The target was a MarR family transcriptional regulator from Actinomycetes.

Target sequence: MVASGTRSADAEVLIDDFASVLGRTMGWPPMAGRTAGVLMLAEGAMSAQQLQADVGASAGSMSEITRLLITNGVVQRVKAPGARHFVYEWRADAWVGCLEHQLRQTRDLRDLAHRTEANGAALPETQRRRLHDMAGYYDFMVARLTALLEEYRAGL

Starting minibinder sequence: MMTREEFKEMLKDFLKYAKDEYKDFYIDGGGDFDDEDYDELYNVYKQAYEEAGNVETDEDMRKVLRTLFRYIGDNFVVDEDALNEAFEREFN

A model of the two together, with the target as the first chain:
Amino acid sequence: MVASGTRSADAEVLIDDFASVLGRTMGWPPMAGRTAGVLMLAEGAMSAQQLQADVGASAGSMSEITRLLITNGVVQRVKAPGARHFVYEWRADAWVGCLEHQLRQTRDLRDLAHRTEANGAALPETQRRRLHDMAGYYDFMVARLTALLEEYRAGL
Amino acid sequence: MMTREEFKEMLKDFLKYAKDEYKDFYIDGGGDFDDEDYDELYNVYKQAYEEAGNVETDEDMRKVLRTLFRYIGDNFVVDEDALNEAFEREFN
Repeated sequence: MVASGTRSADAEVLIDDFASVLGRTMGWPPMAGRTAGVLMLAEGAMSAQQLQADVGASAGSMSEITRLLITNGVVQRVKAPGARHFVYEWRADAWVGCLEHQLRQTRDLRDLAHRTEANGAALPETQRRRLHDMAGYYDFMVARLTALLEEYRAGL
Repeated sequence: MMTREEFKEMLKDFLKYAKDEYKDFYIDGGGDFDDEDYDELYNVYKQAYEEAGNVETDEDMRKVLRTLFRYIGDNFVVDEDALNEAFEREFN
């Protein structure tokens, strides 16, 4: 596979804008947003070496970035038959992955809220009410995000 | 800092150990690393060594090697858990 060596000036503007806004809104390291943009606009999968060269990131930084993007559900690591290296690509269903990640985080916080409410029975009434409100909030959010994910998947 | 040949010998010895100790260390049709792989990984090692700034102690070198082995686990088709366990047994 020959690495892509050239993108149009228009693609670079899109990558810069996407990287700036998406990176900030997600709270990602500076180069993670750019890497996401590069992968989103790539014609195919890219190796860690190709990404390092394109983005200007070190090997260590790229390992952190790819782990972050995979965890966020927008990038997948894939292997061609017989290959010794993984390559990375933007998921065809990246926004399903994004919603799934958000739902997992919300479920973890719901589980925390219920454990904390149960373990906080001896706390003063004000604090017990706050924990109860947290549990109710996350119960609501899990239910709504589950339904939202199902609705989004159905419209694809 | 290890030379290219010292690095290749170290990594070859490590991979032989890992393959012998961990059934299915190379997953999904992976196999022994070729010369291009060793060149790639030597460059990763050199970069990590340079970023560390001043590598004087065994612990300094261990941190450099952790960066290298994290890169291997992320980017090569090997059993990452086995790789990490083998690293800890060999370098700690």

All structures and outcomes described here came from computation, not experiment.

The first candidate carried Asp34Trp, and of the two designs, the starting one was predicted to be by far the better binder. Asp34, in a binder loop, had formed a salt bridge with the target's Arg84. With tryptophan there, the complex could not be modelled reliably. The edit removed a charge and added a bulky ring, and either might have mattered.

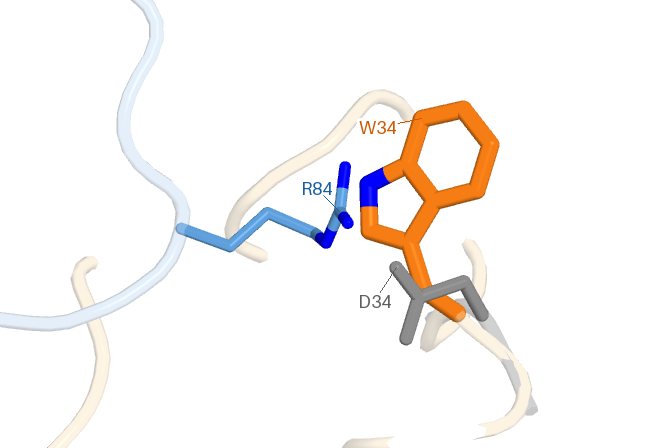
Asp34Trp laid onto the earlier design's pose beside target Arg84, with the old side chain gray, the new one orange and target residues blue. Throughout, dashed lines are the polar contacts of just the one model drawn; the text follows the consensus of the predictions, so the two can differ.

Given Gly73Gln, predicted binding dropped. Gly73, in the binder's third helix, had only grazed the target's Arg77, whereas glutamine hydrogen-bonded to it. That bond came from the binder's backbone, so the added side chain had no evident job, and the contacts did not explain the loss. The starting design stayed in place.

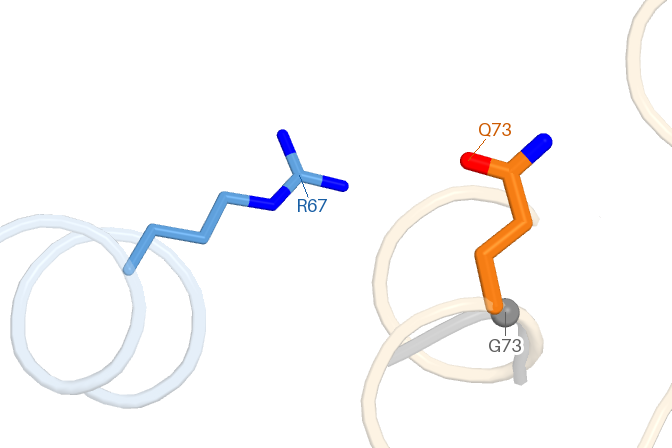
Gly73Gln, shown with target Arg67.

With Gly30Pro/Asp34Pro, the binder was predicted to hold the target more tightly, and this became the best design so far. Both positions lay in a loop. Gly30 had made no lasting contact and Asp34 had paired with the target's Arg84; now both prolines packed against that arginine. The binder's Glu36 gained a salt bridge to it, and Asp37 added packing. Proline restricts the backbone, so the pair may have steadied the loop around Arg84, though neither edit could be credited alone. Evidently, position 34 could do without its charge in this setting.

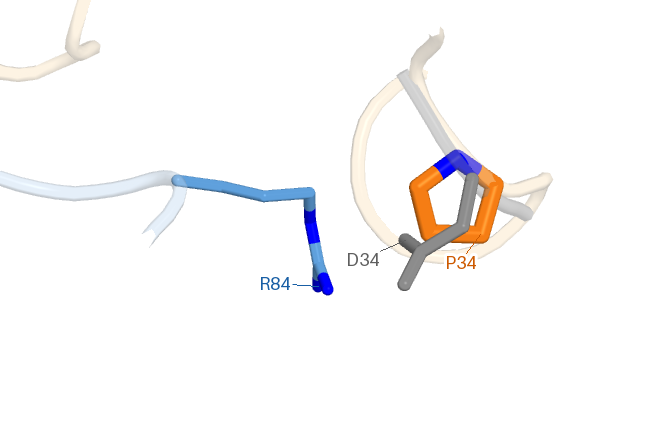
Asp34Pro, shown with target Arg84.

Relative to the best design so far, Glu36Leu made a much poorer predicted binder. Glu36, in the binder's second helix, had supplied the newly gained salt bridge to the target's Arg84. Leucine is uncharged and cannot replace that interaction, which may be part of why no dependable binding pose emerged.

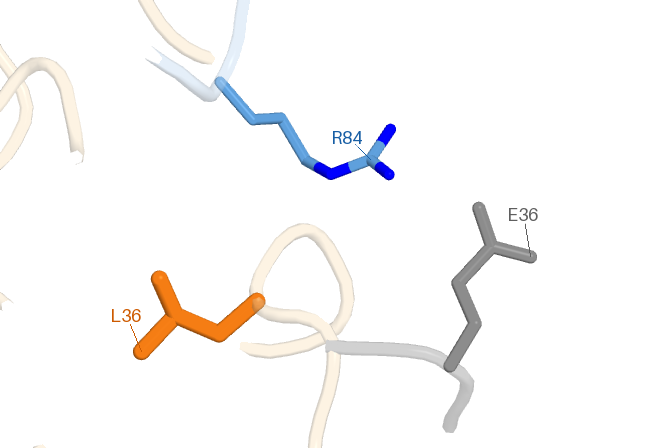
Glu36Leu laid onto the earlier design's pose beside target Arg84.

The next candidate, Gln47Trp/Val77Asp, sharply lowered predicted affinity. Gln47, in the binder's second helix, had rested on the target's Ser58 and hydrogen-bonded to the backbone of Ala59. Val77, in a binder loop, had packed against the target's Lys79, Arg84, His85 and Phe86, with a backbone-to-backbone hydrogen bond to Arg84. The candidate had no trustworthy pose, so the harm could not be divided between the bulky ring and the new charge.

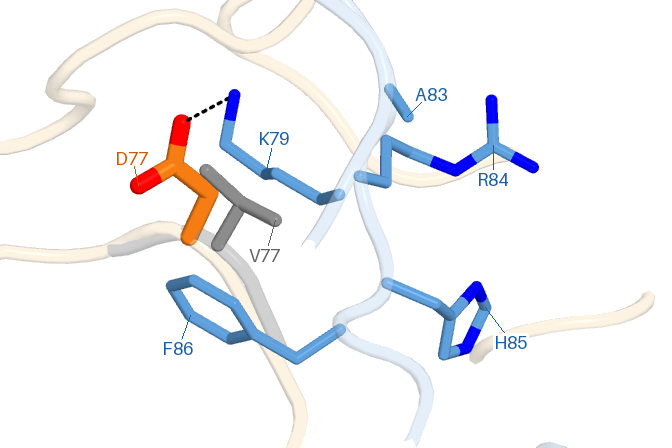
Val77Asp, shown with target Lys79, Ala83, Arg84, His85 and Phe86.

For Asp37Gln/Gly73Thr, the prediction pointed to a large loss in affinity. Asp37, in the binder's second helix, had packed and formed a salt bridge with the target's Arg84, while Gly73 in this design hydrogen-bonded through its backbone to the target's Arg77. Again the model settled on no reliable pose. Glutamine gave up the negative charge, and threonine put a branched side chain where there had been none; either could have been responsible.

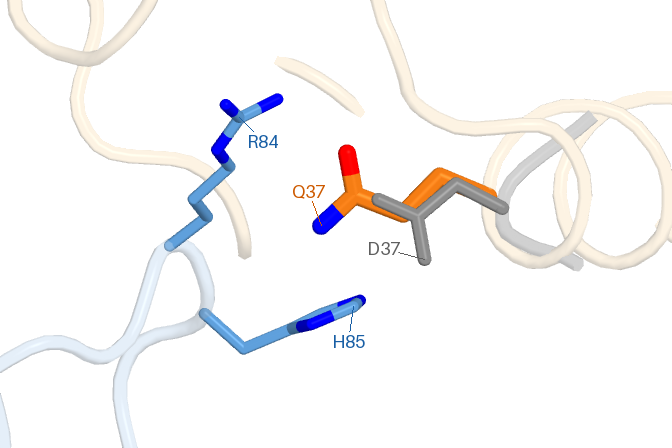
Asp37Gln, shown with target Arg84 and His85.

Between the best design so far and the Val77Gln/Glu80Leu candidate, the former was the better predicted binder. Gln77 kept valine's contacts, packed on the target's Ala83 and hydrogen-bonded to the target backbone at Ala80 and Ala83. In the binder's fourth helix, Glu80 had brushed the target's Arg67 and Arg77, whereas leucine made no persistent contact. Elsewhere, the binder's Ile27 reached target Lys79, but its Tyr71 left target Ala48. The extra bonds did not yield a better design, perhaps because polar groups must shed water to form them.

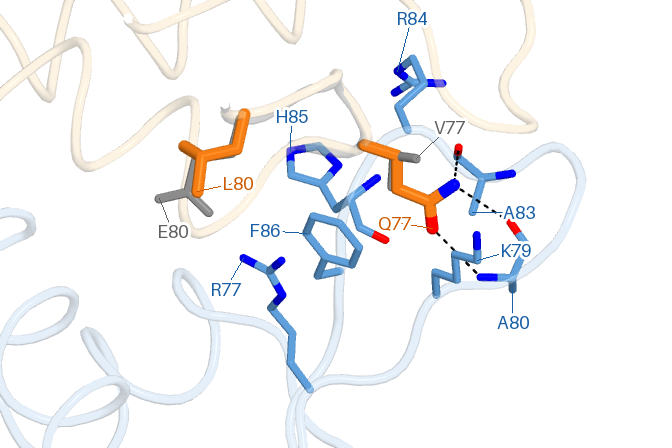
Val77Gln/Glu80Leu, shown with target Arg77, Lys79, Ala80, Ala83, Arg84, His85 and Phe86.

Given Val77Ala, modelled binding rose, and the edit was carried forward. Alanine gave up packing on the target's His85 and Phe86 but kept Lys79, Arg84 and the backbone bond to Arg84. The binder's Asp37 lost its packing on Arg84, while its Asp28 gained hydrogen bonds to the target's Lys79 and Gly82. A smaller side chain may have let this target loop settle closer to the binder.

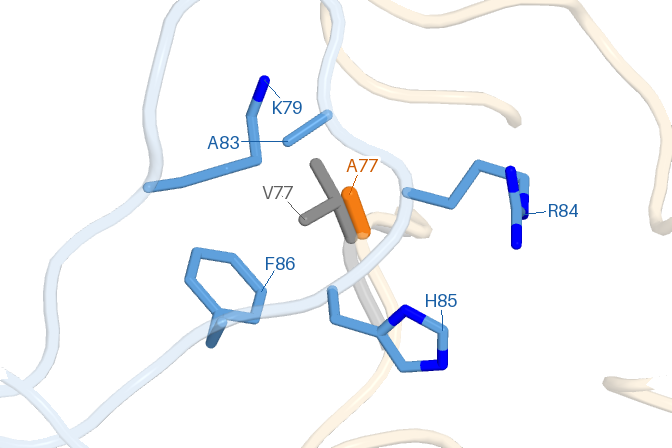
Val77Ala, shown with target Lys79, Ala83, Arg84, His85 and Phe86.

With Glu80Gln, the binder was expected to bind about as well as the best design so far, and the edit was not kept. The binder's Glu80 by now formed a salt bridge with the target's Arg67, whereas neutral glutamine only skimmed Arg67 and Arg77. The bridge apparently contributed little, as often happens when water competes for both charges.

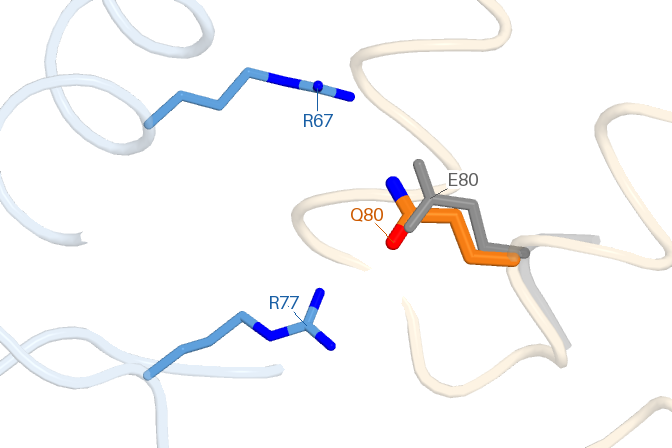
Glu80Gln, shown with target Arg67 and Arg77.

Compared with the best design so far, Glu36Arg made a poorer predicted binder. It replaced a salt bridge to the target's Arg84 with a nearby positive charge, and the binder's Asp37 lost its own bridge too. The binder's Asp32 picked up a salt bridge and a backbone hydrogen bond to Arg84, which might explain why the damage was milder than with leucine. Both edits suggested that position 36 was best left acidic.

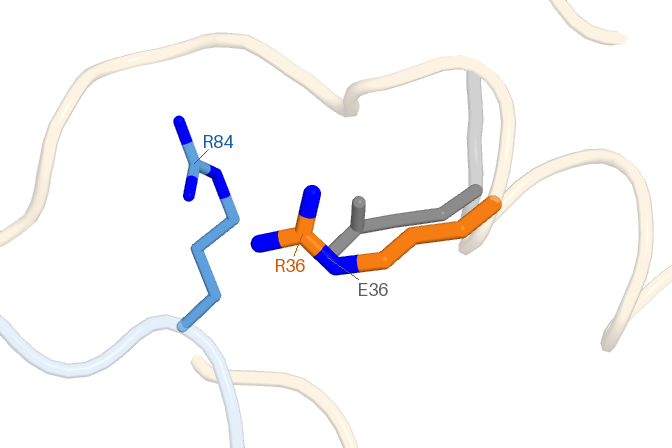
Glu36Arg, shown with target Arg84.

Asp28Gln/Arg70Asp greatly reduced computed affinity. At binder loop position 28, glutamine kept the backbone-mediated bonds to the target's Lys79 and Gly82, but lost aspartate's salt bridge to Lys79 and its side-chain bond to Gly82. In the binder's third helix, Arg70 had packed against the target's Arg67 despite their like charges, and aspartate turned that contact into a salt bridge. The seemingly better charge match did not rescue the pair, and neither edit's share of the loss was isolated.

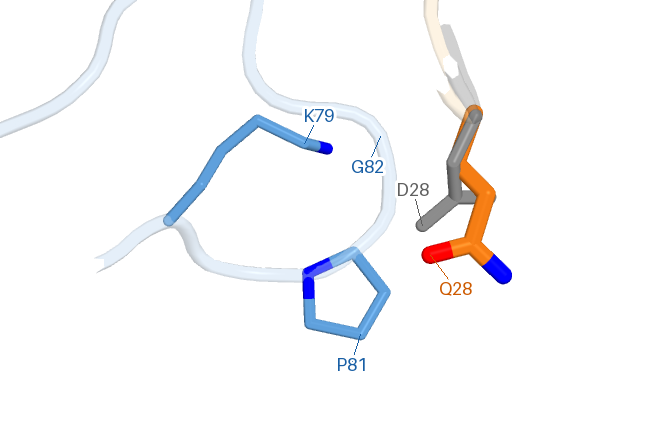
Asp28Gln, shown with target Lys79, Pro81 and Gly82.

For Asp74Phe, the models suggested no real difference in affinity, so the best design so far stood. Asp74, in the binder's third helix, had hydrogen-bonded to the target's Ser63 and formed a salt bridge with Arg67. Phenylalanine instead packed against the target's Thr66, Arg67, Ile70, Arg77 and Tyr88, keeping the backbone bonds to the last two. The binder's Arg70 gained a backbone bond to target Arg67, while Gly73 lost its bond to target Arg77. The new packing seemed roughly to repay the lost polar contacts.

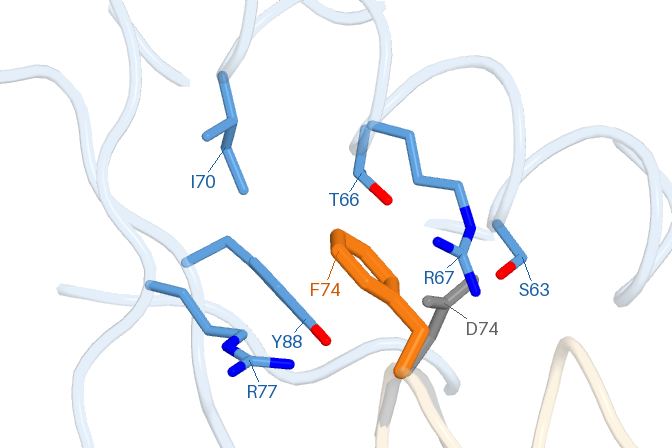
Asp74Phe, shown with target Ser63, Thr66, Arg67, Ile70, Arg77 and Tyr88.

Of the Ala77Asp candidate and the best design so far, the latter was predicted to bind far better. Aspartate formed a salt bridge with the target's Lys79 and kept the backbone bond to Arg84, but no longer packed on that arginine. The binder's Asp28 lost backbone bonds to Lys79 and Gly82, and Glu36 lost its bridge to Arg84. One new charge pair apparently came at the expense of the surrounding network.

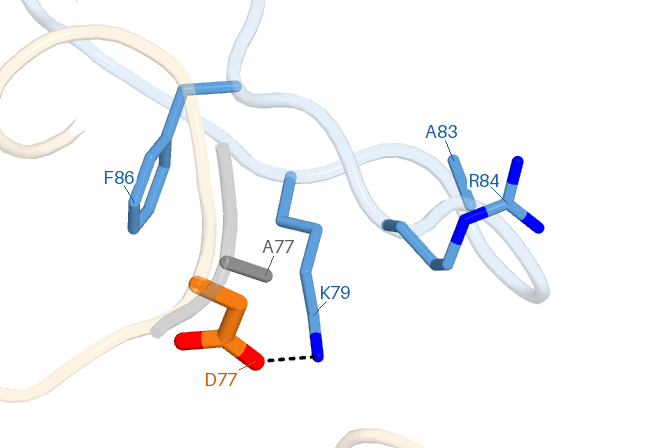
Ala77Asp, shown with target Lys79, Ala83, Arg84 and Phe86.

Given Asp74Ser, predicted binding strengthened, making this the best design so far. Serine exchanged the salt bridge with the target's Arg67 for a hydrogen bond, dropped the bond to Ser63 and kept the backbone bonds to the target's Arg77 and Tyr88. As with phenylalanine, the binder's Arg70 gained a backbone bond to Arg67, but this time Gly73 kept its contact. A small, neutral hydroxyl may have engaged Arg67 without disturbing its neighbors.

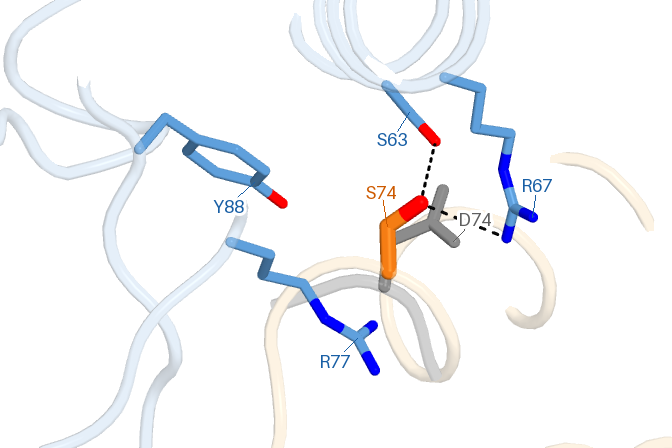
Asp74Ser, shown with target Ser63, Arg67, Arg77 and Tyr88.

With Gln47Arg, the binder was modelled as holding the target much more loosely. Glutamine had packed on the target's Ser58 and bonded to the backbone of Ala59, whereas arginine scarcely reached Ser58. The binder's Glu51 and Tyr71 also lost hydrogen bonds to the target's Ser58 and Gln52, respectively, although Ala77 gained packing on target Phe86. The longer, charged side chain probably fitted this patch poorly.

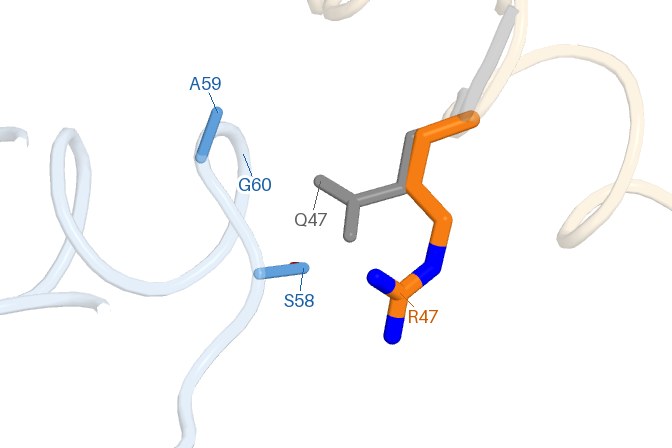
Gln47Arg, shown with target Ser58, Ala59 and Gly60.

Relative to the best design so far, Ala77Gly gave a far weaker predicted binder. Glycine retained the backbone bond to the target's Arg84 but lost the packing on Lys79 and Arg84. The binder's Asp28 lost its backbone bond to target Gly82, and Tyr71 lost contact with target Ala48 and Gln52, though Glu40 gained packing on target His85. Alanine's methyl group probably both filled a small space and limited the loop's flexibility.

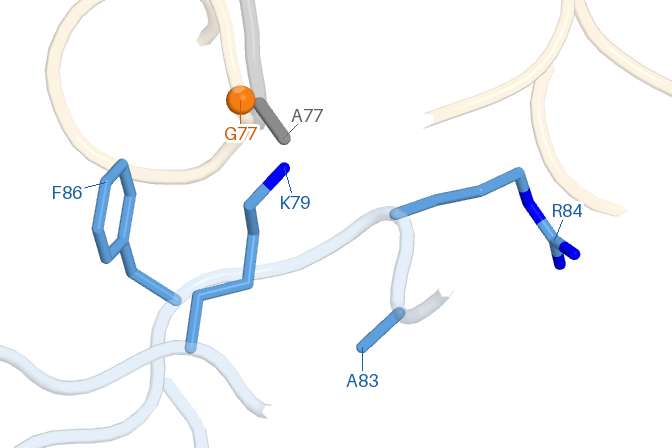
Ala77Gly, shown with target Lys79, Ala83, Arg84 and Phe86.

Ala77Val, which restored the original residue, lowered expected affinity. Valine regained packing on the target's His85 and Phe86, but the binder's Asp28 lost its backbone bond to target Lys79, and Tyr71 again parted from target Ala48 and Gln52. This agreed with the earlier comparison: valine touched more of the target locally but seemed to compromise the fit elsewhere.

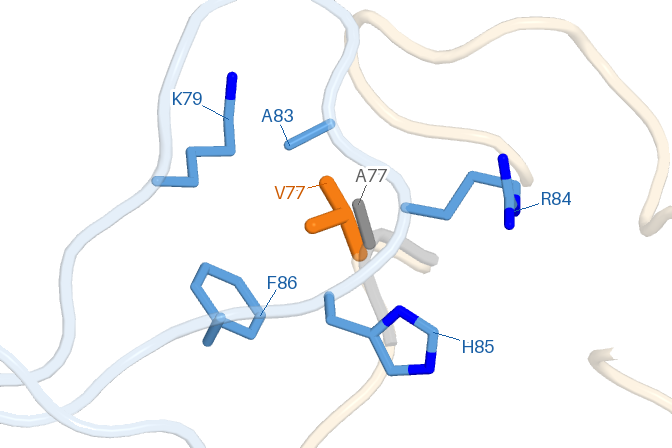
Ala77Val, shown with target Lys79, Ala83, Arg84, His85 and Phe86.

For Arg70Ala, the prediction was a large loss in affinity. The binder's Arg70 had formed a salt bridge with the target's Glu64, packed on Arg67 and made backbone hydrogen bonds to Ser63 and Arg67. Alanine only grazed those last two, and the binder's Glu51 and Tyr71 lost their hydrogen bonds to target Ser58 and Gln52. Arginine's reach and its pairing with Glu64 apparently outweighed any repulsion from Arg67.

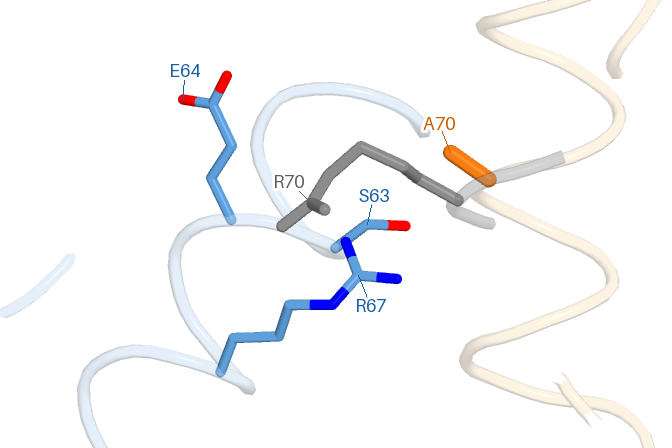
Arg70Ala, shown with target Ser63, Glu64 and Arg67.

The best design overall combined Gly30Pro/Asp34Pro, Val77Ala and Asp74Ser. It had a confidently modelled interface and was predicted to bind far better than the starting design.

Final sequence: MMTREEFKEMLKDFLKYAKDEYKDFYIDGPGDFPDEDYDELYNVYKQAYEEAGNVETDEDMRKVLRTLFRYIGSNFAVDEDALNEAFEREFN

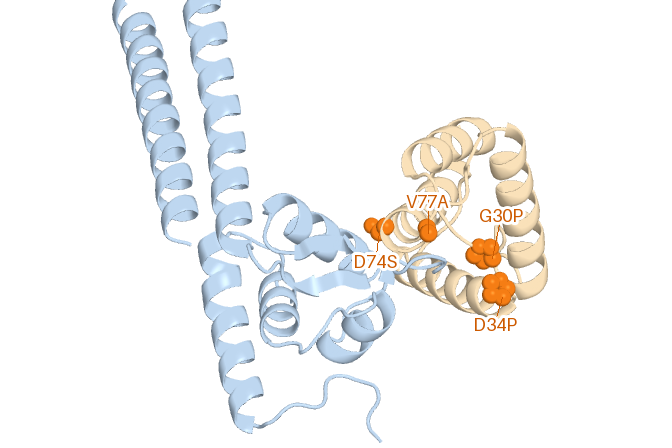
The whole final complex, with the target pale blue, the binder pale orange and side chains that differ from the start as orange spheres.

Around the target's Arg84, the predictions favored prolines at binder positions 30 and 34, tested as a pair, alongside acidic Glu36 and Asp37. The binder's Asp28 engaged target Lys79 and Gly82, though neither it nor Asp37 was edited alone. Position 77 was best served by alanine, which packed against the same target loop while leaving neighboring contacts intact.

Near the target's Glu64 and Arg67, the predictions favored a long, positive arginine at binder position 70, glycine at 73 and a small, polar serine at 74, while position 80 accepted either glutamate or glutamine. At the target's Ser58 and Ala59, they favored the neutral amide of Gln47. The binder's Glu40, Val44, Glu51, Tyr71, Asn75 and Phe76 completed the interface but were never varied.

The predictions argued against tryptophan at binder position 34, leucine or arginine at 36, arginine at 47, alanine at 70, glutamine at 73, and glycine, valine or aspartate at 77. They also warned against adding a salt bridge or extra packing at the cost of contacts the rest of the binder already made.